Nanobody variants against muconolactone Delta-isomerase

The target was muconolactone Delta-isomerase, a bacterial enzyme of aromatic compound breakdown. The site ran along a helix and into an adjoining pocket lined by strand and loop residues.

Target sequence: MLFHVKMIVKLPVDMDPGKAFKLKADEKELAQGLMREGKWRRLWRIAGQYANYSVFDVASVQELHDTLMQLPLFPYMEIEVNPLCRHPSSIREDDSWSNLKKAGVRRPINPRHHNYKTRPEP

Starting nanobody: EVQLVESGGGLVQPGGSLTLSCAASGFDFSDYLFAWYRQAPGKKRELVAGVDIYGATGYMDSVKGRFTISRDNAKNSVYLQMNSLRAEDTAVYYCAAAAAYRFLEVYWGQGTLVTVSS

All structures, and every call on whether binding rose, fell or held, were computed rather than measured. Numbering is sequential along each chain, with no antibody scheme. Below, edited residues are always the binder's, and the residues they touched are the target's.

At the start, binder A35, Y37, A96 and A98 surrounded target F21 on the helix, while F103 of CDR3 reached into the pocket. Each candidate was made from the best design so far, called the parent.

The first candidate was D52->N + A99->V + Y101->M. D52 in CDR2 had rested on P17, while in CDR3, A99 had a backbone hydrogen bond to K24 and Y101 lay against Y50. With these edits, the binder was predicted to bind far worse. No reliable pose emerged, so the cause could not be located.

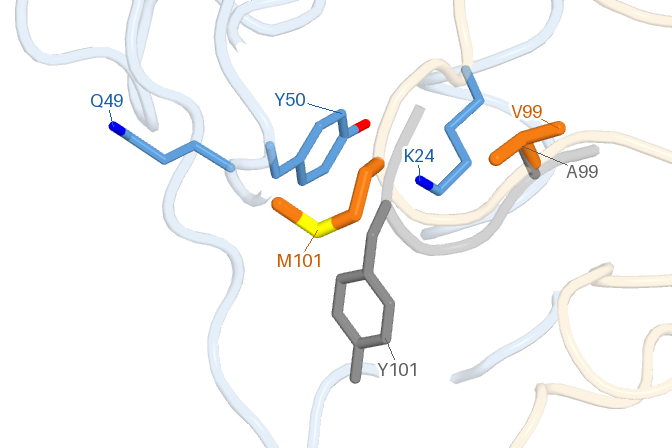
Y101->M and A99->V overlaid on the parent's pose near target K24 and Y50, with old side chains gray, new ones orange and target residues blue. The close-ups each come from a single predicted structure, whose polar contacts are dashed; the discussion ignores those that don't recur across predictions.

R102->S + E105->D changed two CDR3 neighbors of target R45: R102 had pressed against it, and E105 had formed a salt bridge with it. This candidate's predicted binding outperformed the parent's, and it became the new parent. S102 made a backbone hydrogen bond to K24, D105 had no lasting contact, and binder L104 reached target M35. Relieving repulsion between the arginines probably outweighed the lost salt bridge, though neither edit was tried alone.

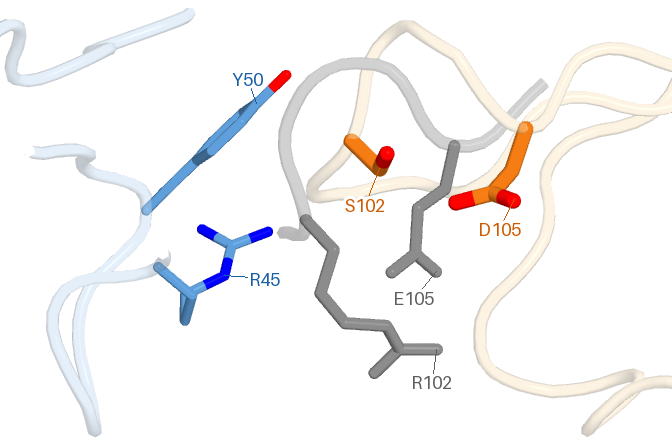
R102->S and E105->D beside target R45 and Y50.

In A99->Y + F103->D, A99 had bonded to K24, and F103 had nestled among E27, A31, M35, W40 and L43. The candidate was expected to bind much less tightly than the parent. It could not be placed with confidence, plausibly because a carboxylate is costly to bury among hydrophobic residues and beside a glutamate.

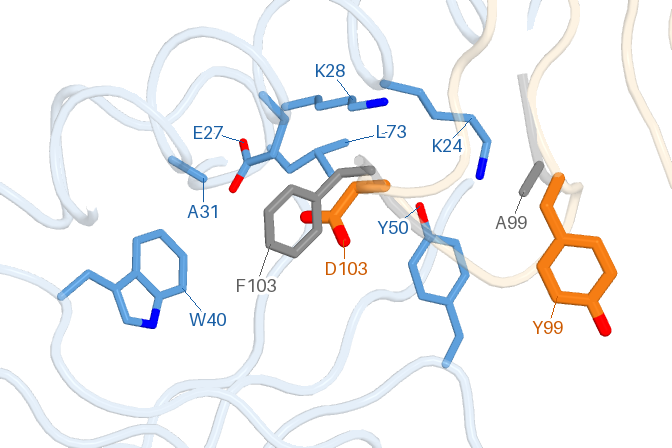
F103->D and A99->Y with target K24, E27 and W40.

T57->W + V106->Q replaced a CDR2 threonine that grazed P17 and a CDR3 valine lying on K24, A25 and K28. Modeling suggested a large loss of affinity. The pose was uncertain; glutamine may have suited the helix's aliphatic surface poorly, or tryptophan may have been too bulky.

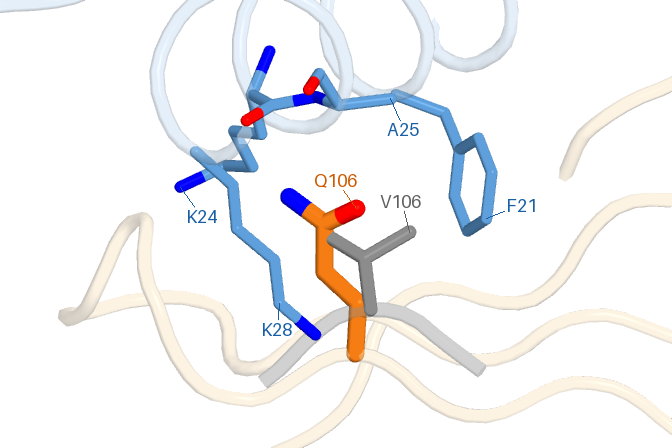
V106->Q against target K24, A25 and K28.

In G58->R + A100->V, G58 had skimmed D16 and P17, and A100 had a backbone hydrogen bond to K24. Predicted affinity sank far below the parent's. No convincing complex formed. Both edits enlarged small residues, so crowding or a distorted loop was possible.

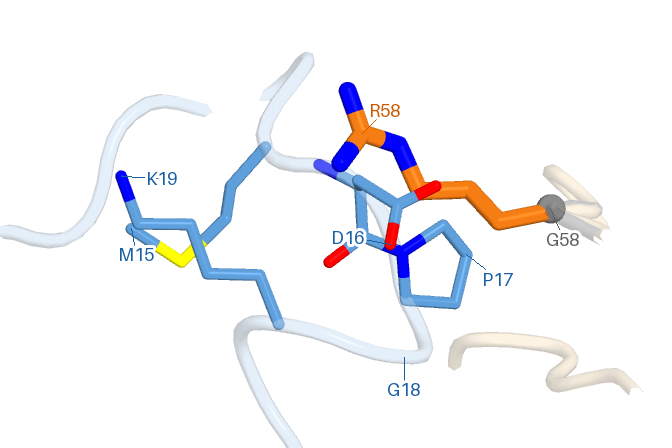
G58->R overlaid on the parent's pose near target D16, P17 and G18.

D52->L + F103->Y altered the aspartate on P17 and the pocket ring beside W40 and L43. With this pair, the binder was predicted to bind much worse. Without a dependable pose, the effect of removing the charge could not be separated from that of adding the hydroxyl.

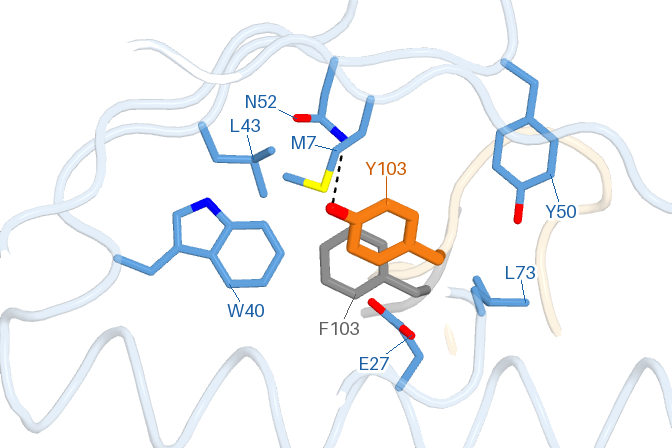
F103->Y among target E27, W40 and L43.

In A96->F + Y101->D, A96 had touched F21, while Y101 had leaned on Y50 and made a backbone hydrogen bond to R45. Modeled binding badly underperformed the parent's, with no clear pose. Phenylalanine may have overfilled the space around target F21, and aspartate could hardly replace aromatic packing.

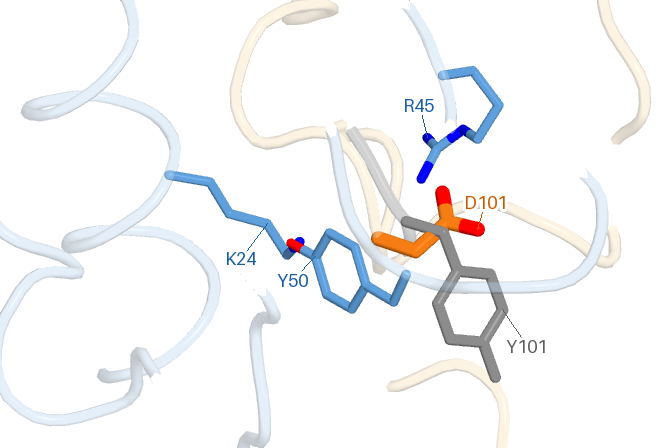
Y101->D overlaid on the parent's pose near target R45 and Y50.

D52->L + S102->V + V106->F changed residues contacting P17, K24 and the helix around K28, respectively. The candidate was expected to bind far less tightly, and its placement was unresolved. Leucine at binder position 52 had now appeared in two losses, although never alone.

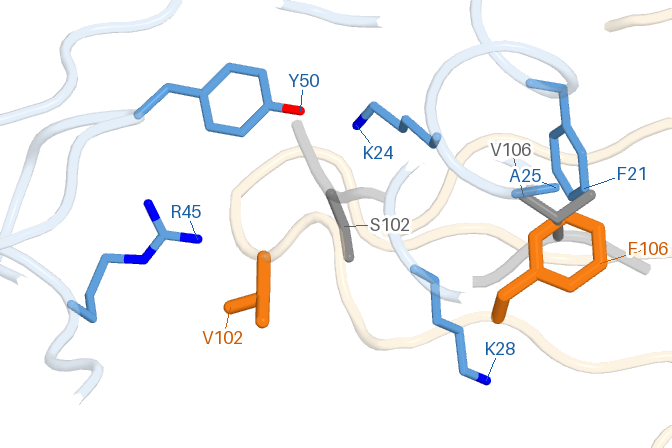
V106->F and S102->V with target K24, K28 and R45.

In Y54->I + F103->L + L104->D, Y54 had brushed V13, F103 had occupied the pocket, and L104 had lain along K28, Q32 and M35. Modeling suggested that affinity dropped sharply. There was no trustworthy structure, but reduced hydrophobic bulk in CDR3 was a reasonable suspect.

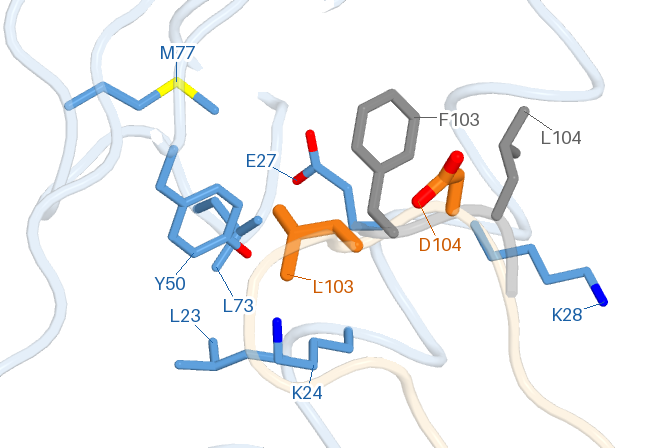
F103->L and L104->D overlaid on the parent's pose near target E27, K28 and L73.

A99->D + L104->E put acids in place of the alanine bonded to K24 and the leucine on K28. Computed affinity fell far below the parent's, and no pose was secure. The nearby target lysines apparently did not make acids welcome, perhaps because the binder used their aliphatic stems for packing.

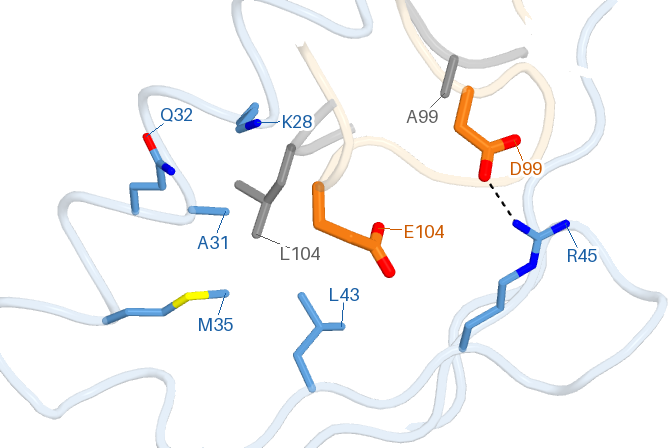
L104->E and A99->D with target K28, Q32 and M35.

In A56->R + Y101->F + S102->E, A56 had grazed P17, Y101 had contacted Y50 and R45, and S102 had bonded to K24. With these edits, the binder was predicted to bind far better, and all three were carried forward. R56 hydrogen-bonded to the backbone of V13, F101 stayed on Y50, and E102 formed a salt bridge with R45. Binder F103 also gained V9, N52 and M77 in the target pocket. Charge pairing was an attractive explanation, since position 102 had gone from positive through neutral to negative, but the credit belonged to the set.

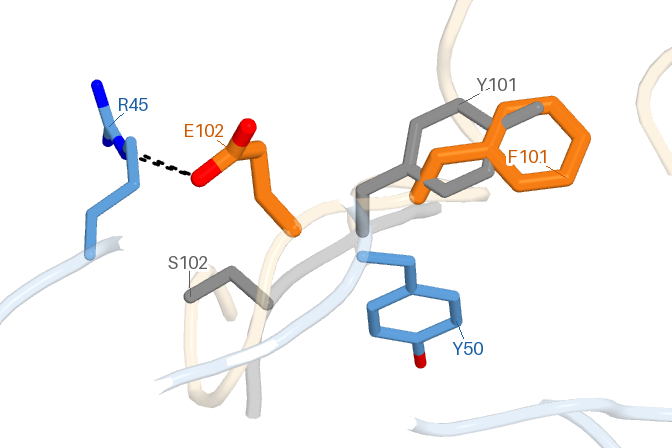
Y101->F and S102->E beside target R45 and Y50.

R56->M + F103->Y + V106->Y changed the arginine bonded to V13, the pocket ring, and the valine on K24, A25 and K28. Predicted binding greatly underperformed the new parent's. M56 touched D14, and Y103 hydrogen-bonded to E27. Y106 lacked the valine's K24 contact and its backbone hydrogen bond to K28, suggesting that a large ring disturbed the loop's seat on the helix.

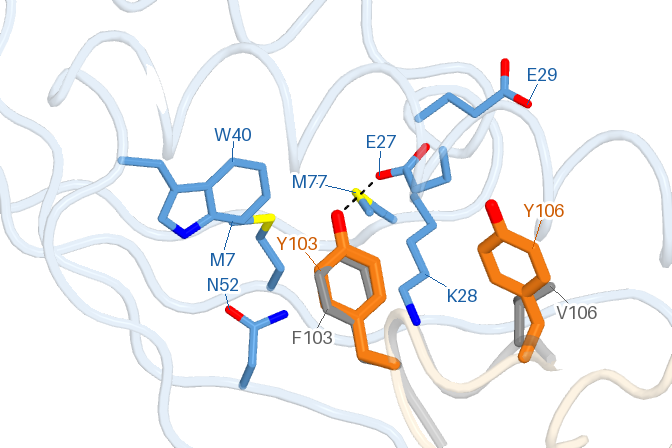
F103->Y and V106->Y with target E27, K28 and W40.

In E102->L + F103->M + L104->I, E102 had paired with R45, F103 had filled the pocket, and L104 had covered E27, K28 and A31. The candidate was expected to bind much more weakly. It yielded no credible pose, possibly because it gave up both a salt bridge and a rigid aromatic anchor.

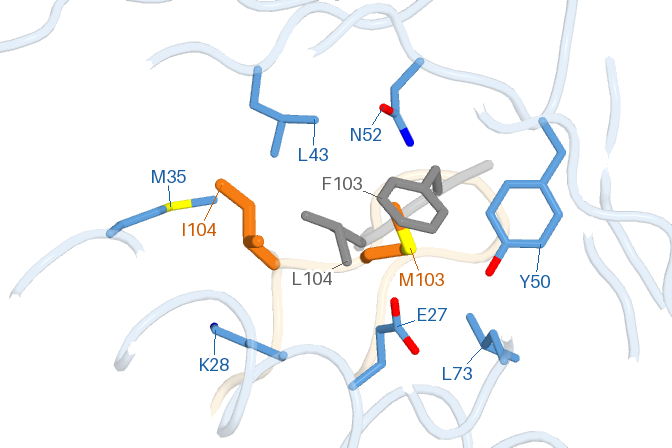
F103->M and L104->I with target E27, K28 and L43.

F101->S + F103->M + V106->L replaced the ring on Y50, the pocket ring and the valine on the helix. Modeling indicated a steep loss of affinity and left the pose undetermined. Removing two aromatic rings probably cost packing, though the longer leucine could also have mattered.

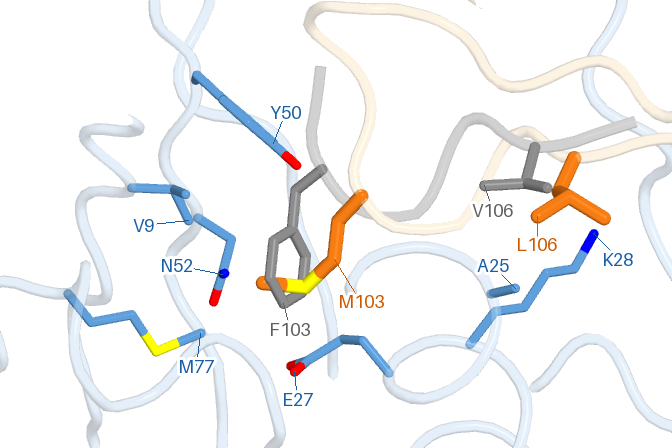
F103->M and V106->L with target V9, K28 and Y50.

In F34->M + E102->D, F34 of CDR1 had only brushed F21, while E102 had paired with R45. Predicted affinity sank far below the parent's. D102 nevertheless kept the salt bridge, M34 still brushed F21, and the visible loss was binder L33's contact with target K24. These contacts did not explain so large a drop.

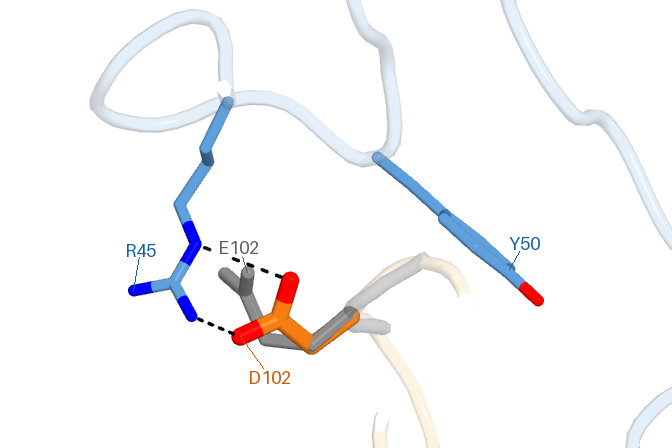
E102->D beside target R45 and Y50.

R56->S + F103->Y changed the arginine bonded to V13 and the ring among V9, E27, W40, L43, N52 and M77. With this pair, the binder was predicted to bind better, and it became the parent. S56 merely grazed P17, while Y103 kept the pocket contacts, added Y50 and L73, and hydrogen-bonded to E27. The hydroxyl plausibly helped by finding a polar partner, though it was not tested alone. The earlier losses with Y103 may therefore have reflected their accompanying edits or, in the first case, a different parent.

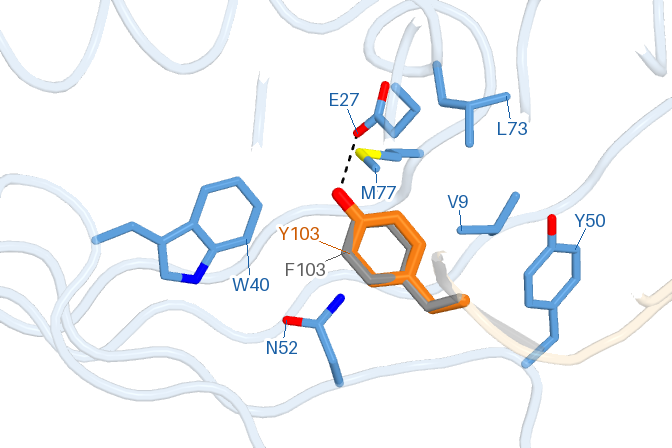
F103->Y among target E27, W40, Y50 and L73.

In S56->I + A97->W, the old residues had lightly touched P17 and F21, respectively. Modeled binding fell far short of the parent's, with no reliable pose. Tryptophan may not have fit at the base of CDR3, but isoleucine could not be cleared either.

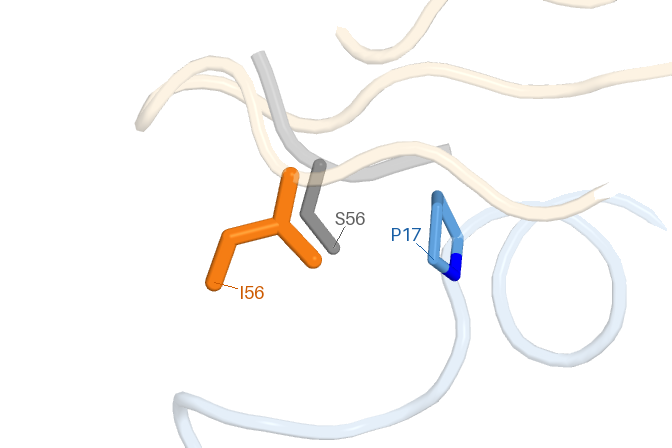
S56->I near target P17.

The best design overall was the R56->S + F103->Y candidate, predicted to bind far better than the start. Its net edits were A56->S + Y101->F + R102->E + F103->Y + E105->D.

Its sequence: EVQLVESGGGLVQPGGSLTLSCAASGFDFSDYLFAWYRQAPGKKRELVAGVDIYGSTGYMDSVKGRFTISRDNAKNSVYLQMNSLRAEDTAVYYCAAAAAFEYLDVYWGQGTLVTVSS

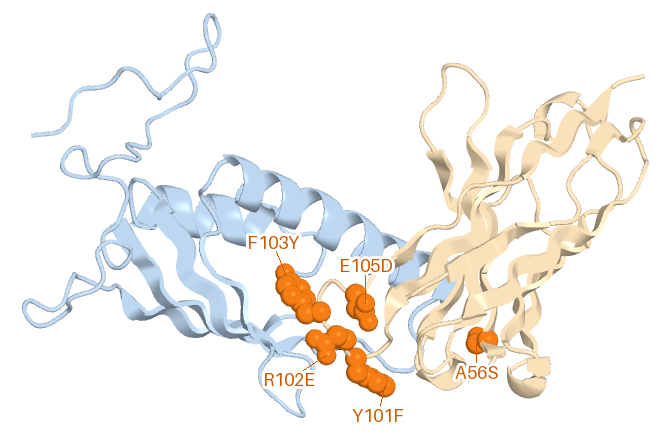
The whole final complex, with the target pale blue, the binder pale orange and side chains that differ from the start as orange spheres.

Against this target, the predictions favored an interface carried by CDR3. They preferred an aromatic ring at binder position 103 in the pocket, with tyrosine able to reach target E27, another ring at 101 against target Y50, and glutamate at 102 facing target R45. Along the helix, the best designs kept leucine at 104, valine at 106, alanines at 96 to 100 near target F21 and K24, and aspartate at 52 on target P17. Position 56 accepted alanine, arginine or serine, and a salt bridge from 105 was dispensable.

The predictions disfavored positive charge at binder position 102, nonaromatic residues at 101 or 103, acids at 104, and extra bulk at 106 or in the alanine stretch. Even aspartate at 102 appeared in a large predicted loss. Because every candidate combined edits, these single-position preferences remained inferences.